Researcher: How does a small helical binder grip a surface that mixes alanines, prolines and tryptophans with acidic side chains? The target is a phosphoesterase from Actinomycetota.

Target sequence: MKIVVLADTHTSGMTRALPASAWPYLETADHVLHGGDVTDPALLDEIAALAPVTVVMGNVDGLDVKDWGATEVAEVELGGIRIAMLHDSGPRSGRRDRLKKRFPDARVVVFGHSHMPVNEDDGELLLFNPGSPTWKRRAPFPSMGILWIENGGVEGEVFPA

Starting minibinder: GPAPPAEYDRAYGAFFEAHRPFFHEFRRHRARYGPYERFPLENRRKVRAFRRAFRDLLRRLQQ

The predicted pose of the binder on its target:
């Protein structure tokens, strides 16, 4: 099972668009997770026409993204893996313990906000931020992610978009 | 990896723009029925036709 993970896409008509390299991944996705800061919900329509989408509200998202179906927090089960998602994981200090306490049954917590990739698994909880495919800020490259789910296991991958 | 060529970006933009009427209908159906799986059969067929057209675009851009 291939779960494509995006966050902080900040799409805005012709001025900021998802990179062309993302679309082959999205076309073959079993599910798409969007960690928030979508900005233009037209992107959600484009992705949802290709694959099922779960999306959370980011800091810059308005009522149009909320009306599309974004929630403050999302929890899904995919291929037997429980995944929680929210935009802002809070401060890096103590983050793992805070998220374990908040989502005690989650195998994965997906988030965004920082535009910095995170792929950290302690065997109990995978912390996953795909970065931004359009706006890297201080990251080494713009990025997106995949969660690979097989045989009750999950592995995260972050790569240049 | 390197940024994709500008012609790839224009090809996707042109494709989505050419499908504007499909997206207007798709958004209305999502508002009424929820996710694609809950669309009436005729509307699910239109979404599958869109997906085939998008897959054909991907094949052309990879050649």
């Amino acid at each position: 099972m291939k779960i494509v993970v995006l966050a902080d896409t900040h799409t805005s008509g012709m001025t900021r668009a998802l990179p062309a390299s993302a679309w082959p991944y999205l076309e073959t996705a079993d599910h798409v997770l969007h960690g928030g800061d979508v900005t233009d919900p037209a992107l959600l329509d484009e992705i949802a026409a290709l694959a099922p989408v779960t999306v959370v509200m980011g800091n810059v998202d308005g009522l149009d993204v909320k009306d599309w179906g974004a929630t403050e927090v999302a929890e899904v089960e995919l291929g037997g893996i429980r995944i929680a998602m929210l935009h802002d994981s809070g401060p890096r200090s103590g983050r793992r313990d805070r998220l374990k306490k908040r989502f005690p049954d989650a195998r994965v917590v997906v988030f965004g906000h920082s535009h910095m990739p995170v792929n950290e698994d302690d065997g109990e909880l995978l912390l996953f931020n795909p970065g931004s495919p359009t706006w890297k800020r201080r990251a080494p490259f713009p990025s997106m992610g995949i969660l690979w789910i097989e045989n009750g296991g999950v592995e995260g991958e972050v790569f240049p978009a | 990896g390197p940024a994709p060529p500008a012609e790839y970006d224009r090809a996707y933009g042109a494709f989505f723009e050419a499908h504007r009427p499909f997206f207007h209908e798709f958004r209305r159906h999502r508002a009424r029925y929820g996710p694609y799986e809950r669309f009436p059969l005729e509307n699910r067929r239109k979404v599958r036709a869109f997906r085939r057209a998008f897959r054909d675009l991907l094949r052309r851009l990879q050649q």

Modeller: It has to cover the nonpolar patches while accommodating the charges beside them. All structures and outcomes here are computed, and none has been checked by experiment. Each step is compared with the incumbent, the best design so far.

Researcher: What does Q62→I do, in the binder's second helix?

Modeller: It is predicted to be tolerated. Glutamine only grazes target P24, whereas isoleucine rests against it, but the extra contact brings no clear benefit, so Q62 stays.

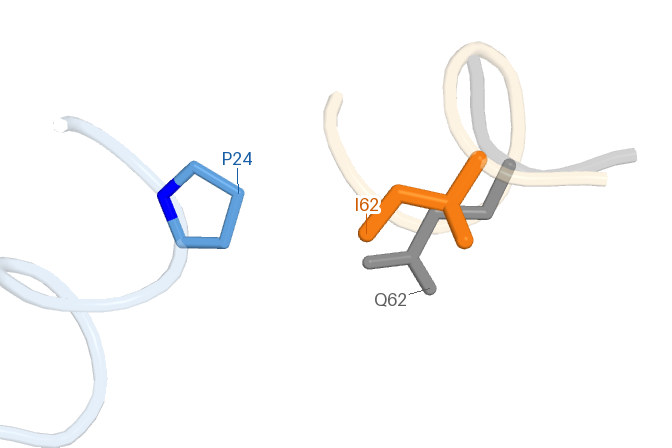
Q62→I beside target P24, with the old side chain gray, the new one orange and target residues blue. Only one of the repeated predictions is pictured each time, with dashes for its possible hydrogen bonds; the text counts only contacts that most of the models share.

Researcher: And F23→Y, in the first helix?

Modeller: The modelled interface deteriorates sharply. Tyrosine keeps phenylalanine's contacts with target D45 and E46 and adds A49. Its hydroxyl may be costly to bury there.

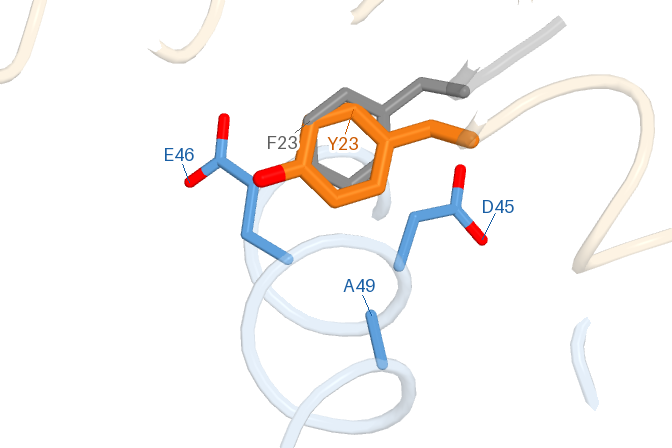
F23→Y with target D45, E46 and A49.

Researcher: What about F23→L?

Modeller: That is predicted to bind better and becomes the incumbent. Leucine still lies against target D45 and E46. Binder R20 gains a salt bridge to target E46, and binder R27 and F50 add packing, though F22 loses packing and R30 a hydrogen bond. A smaller side chain may let the helix settle more comfortably.

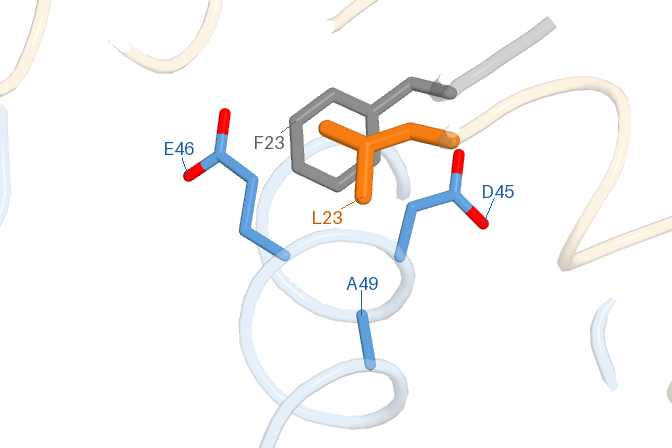
F23→L with target D45, E46 and A49.

Researcher: How does Y12→K + F16→P + R27→L fare, all in the first helix?

Modeller: It is predicted to be severely damaging, with no reliable placement of the binder. The original rings cover target A20, W23 and E46, and the arginine pairs with target D45. Proline may also disrupt the helix, but the blame cannot be apportioned.

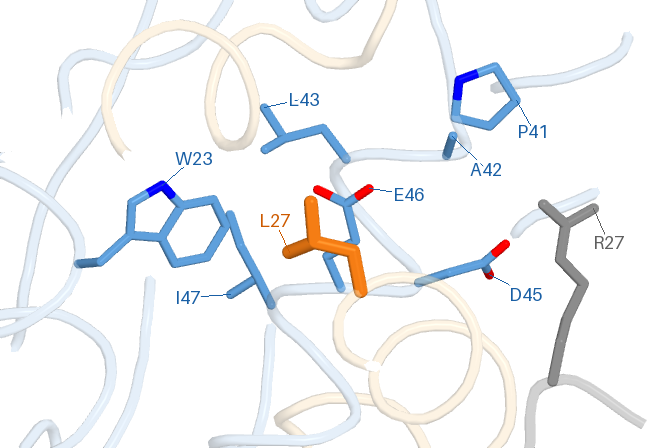
R27→L laid onto the incumbent's pose, near target A42, D45 and E46.

Researcher: And P2→Q + R51→V + F54→H, in the opening loop and second helix?

Modeller: This is predicted to bind far worse, again without a dependable pose. Binder P2 has no steady contact, but R51 hydrogen-bonds to the backbone of target A49, and F54 covers target W23, E27 and L50. Valine's side chain cannot make that bond and histidine is more polar than phenylalanine, so either could contribute.

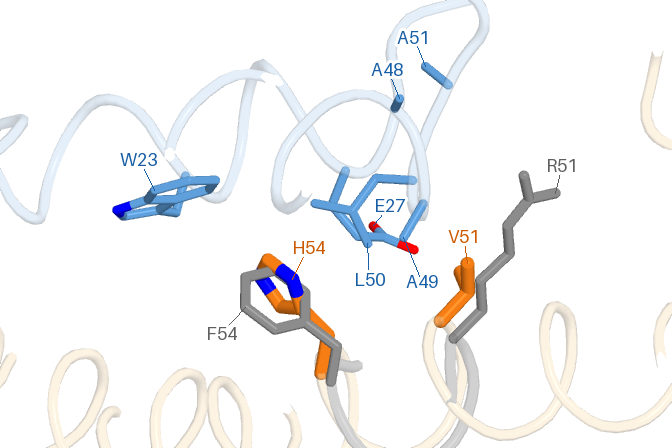
R51→V + F54→H laid onto the incumbent's pose, near target W23, E27, A49 and L50.

Researcher: What happens with R20→F, in the first helix?

Modeller: The modelled interface deteriorates. The salt bridge to target E46 disappears, and phenylalanine finds no steady partner. Other contacts come and go, but the result suggests that this charge pair matters.

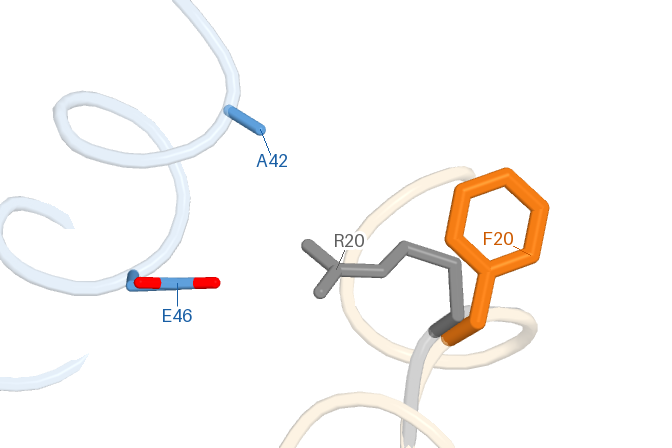
R20→F with target A42 and E46.

Researcher: Take Y12→W + V47→W + Q62→M, spanning both helices.

Modeller: Predicted binding is much worse. Binder W12 retains target A20 and W23, binder W47 hydrogen-bonds to the backbone of target A49, and M62 meets target P24. However, binder F26, R27 and R30 lose interactions with target A48, D45 and W68, respectively. The added bulk may shift the binder.

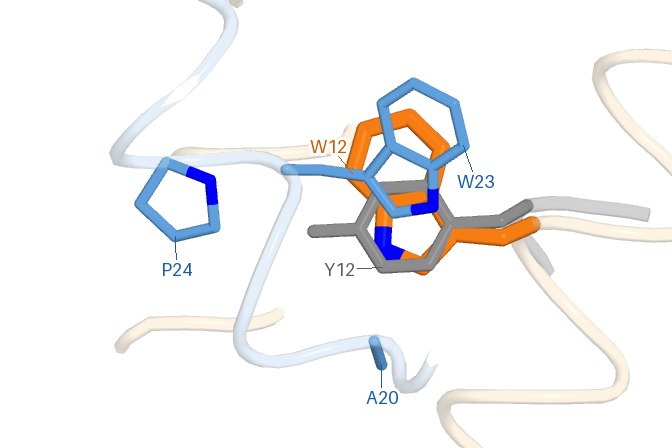
Y12→W with target A20, W23 and P24.

Researcher: What of R30→K, in the first helix?

Modeller: The prediction is essentially unchanged, so R30 stays. Both side chains lie against target W68, which suggests that either long, positively charged residue suits that ring.

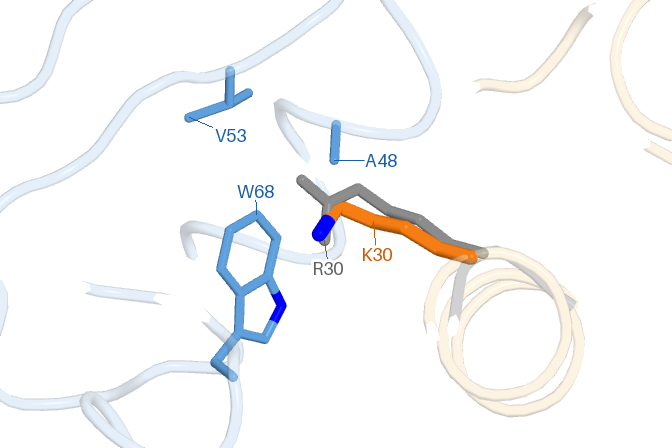
R30→K with target A48, V53 and W68.

Researcher: And F22→V + L58→W + Q62→Y, across both helices?

Modeller: Together they are predicted to be damaging. Valine loses a faint contact with target A49, tryptophan keeps target P24 but loses E27, and tyrosine hydrogen-bonds to the backbone of target A20. Binder R30 also replaces R27 as the salt-bridge partner of target D45. No single edit can be blamed.

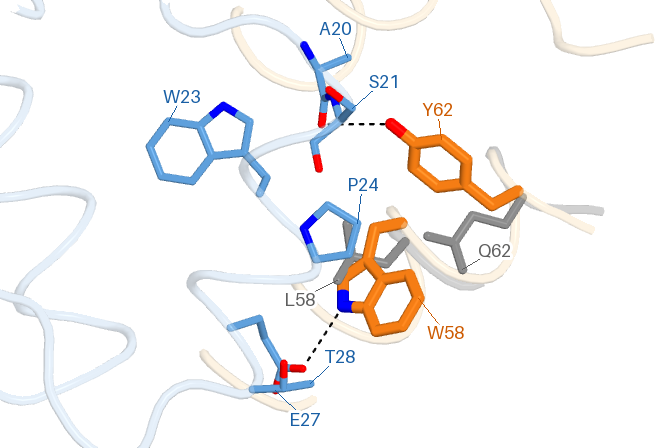
L58→W + Q62→Y with target A20, P24 and E27.

Researcher: How about L58→V alone, in the second helix?

Modeller: It is predicted to be advantageous and is carried forward. Valine keeps leucine's contacts with target P24 and E27. Binder P4 now reaches target A20 and S21, and binder Q62 settles on target P24, although binder R55 loses its salt bridge to target E27. The shorter side chain may allow a closer approach.

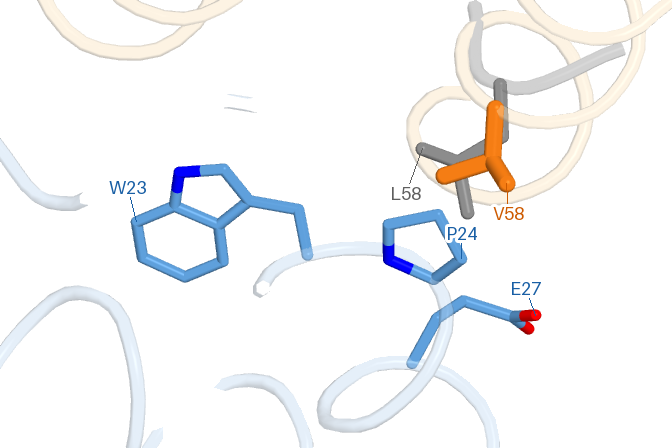
L58→V with target W23, P24 and E27.

Researcher: What does R44→Q do, earlier in that helix?

Modeller: It is predicted to be neutral and is not kept. Neither residue has a steady contact with the target.

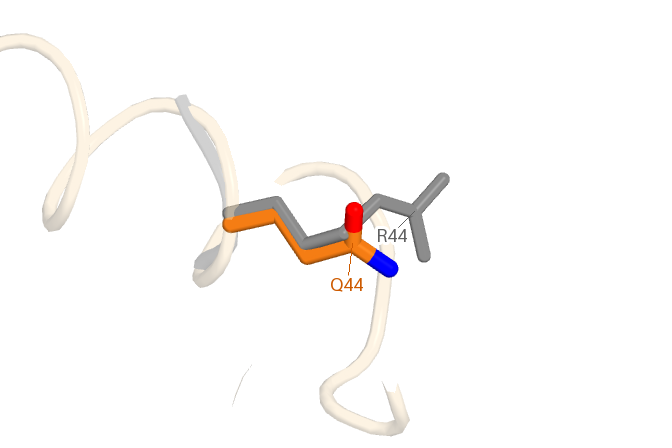
R44→Q, with no target residue close enough to draw.

Researcher: And D9→F, early in the first helix?

Modeller: The modelled interface holds level, so D9 remains. A hydrogen bond to the backbone of target A20 gives way to packing against target A17, apparently an even trade.

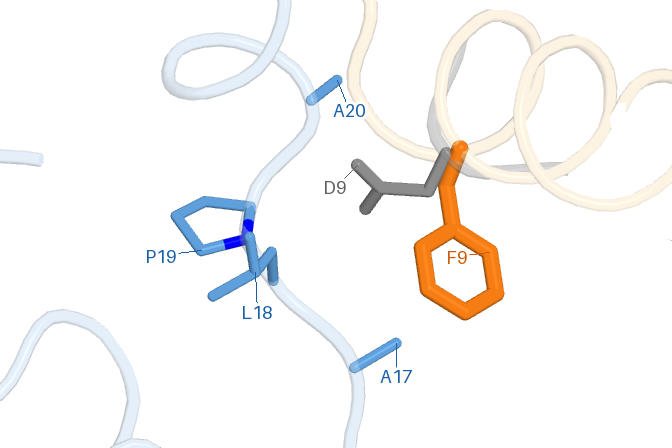
D9→F with target A17, L18, P19 and A20.

Researcher: What about F16→Y, further along?

Modeller: That is predicted to bind far worse. Tyrosine still contacts target W23 and E46 and even hydrogen-bonds to the E46 backbone, but binder P4 and L23 lose packing. Accommodating the hydroxyl may push the helix out of position.

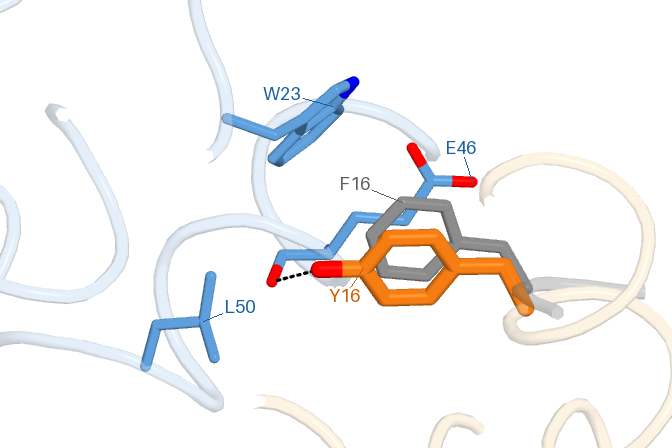
F16→Y with target W23, E46 and L50.

Researcher: And Y8→A + F16→H + Y36→P, in the first helix and the loop after it?

Modeller: The modelled interface improves, and all three enter the incumbent. Histidine keeps the contacts with target W23 and E46, and a compact polar ring may suit that mixed environment. Binder position 8 still only brushes target A20, and position 36 has no steady contact. Binder P4 and F50 lose some packing, so the contacts do not explain the gain, and no edit is isolated.

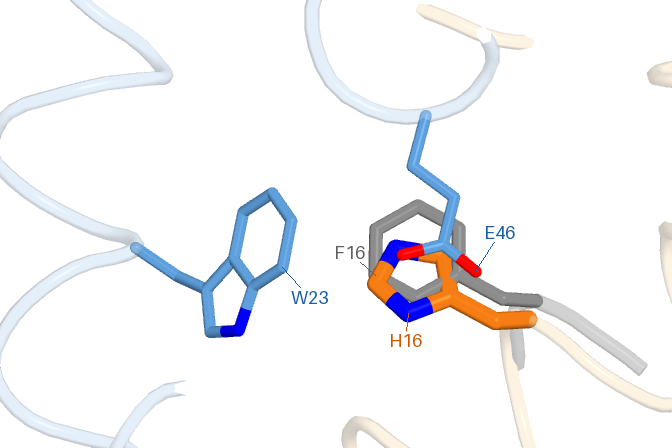
F16→H with target W23 and E46.

Researcher: How does F22→R fare, in the first helix?

Modeller: It is predicted to be tolerated but does not displace the incumbent. A marginal contact with target A49 goes, and the salt bridge to target D45 passes from binder R27 to R30, perhaps compensating for lost contacts.

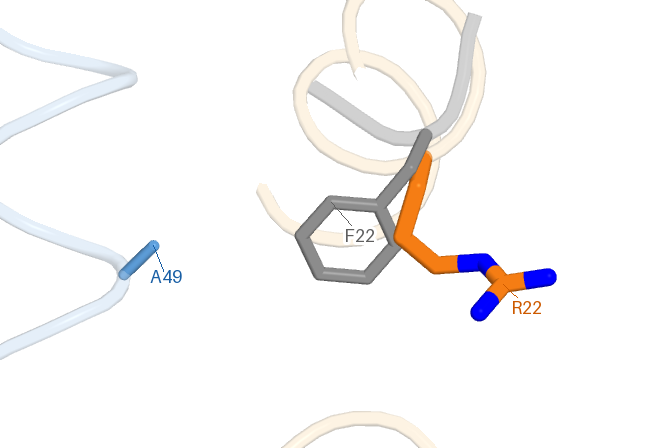
F22→R with target A49.

Researcher: And R27→Y + R30→H + F54→L, across both helices?

Modeller: The combination is predicted to be highly damaging and yields no trustworthy pose. It removes the arginines that engage target D45 and W68, along with the ring over target W23, E27 and L50. Their separate costs are unknown.

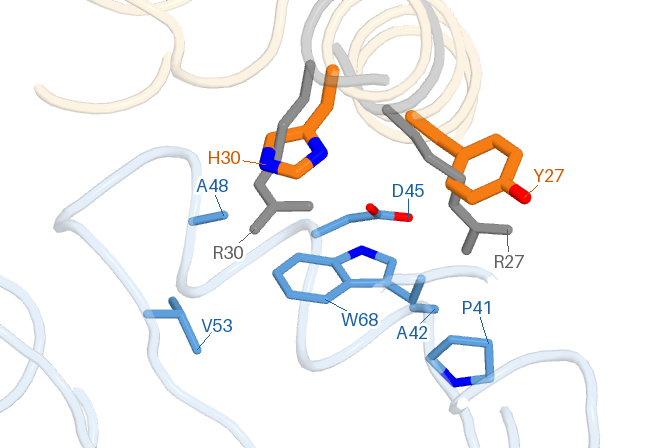
R27→Y + R30→H laid onto the incumbent's pose, near target D45, A48 and W68.

Researcher: Which design ranks highest overall?

Modeller: The one carrying Y8→A + F16→H + F23→L + Y36→P + L58→V, which is predicted to bind far better than the start and has a confidently modelled interface.

Its sequence: GPAPPAEADRAYGAFHEAHRPFLHEFRRHRARYGPPERFPLENRRKVRAFRRAFRDLVRRLQQ

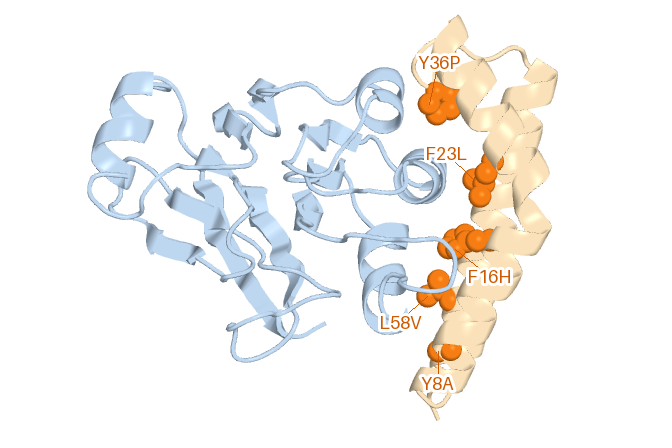
The final complex, with the target pale blue, the binder pale orange and side chains that differ from the start as orange spheres.

Researcher: So what does this target want from a binder?

Modeller: The predictions favor rings around target W23, supplied by binder Y12, H16 and F54, and nonpolar cover for target A49 from binder F26 and F50. Arginines meet the acids: binder R20, R27 and R55 pair with target E46, D45 and E27, respectively. Binder R51 bonds to the target backbone, and either arginine or lysine at binder position 30 suits target W68. Support for binder Y12, H16, R27, R51 and F54 comes from contacts and combined edits, and for F26, F50 and R55 from contacts alone.

The clearest modelled preferences are for modest aliphatic side chains, leucine at binder position 23 and valine at 58. The predictions argue against tyrosine at 16 or 23, against trading R20 for phenylalanine, and against replacing several interface residues at once in the combinations seen here. An added contact or hydrogen bond does not by itself improve predicted binding, so each side chain is best judged by how the whole interface settles around it.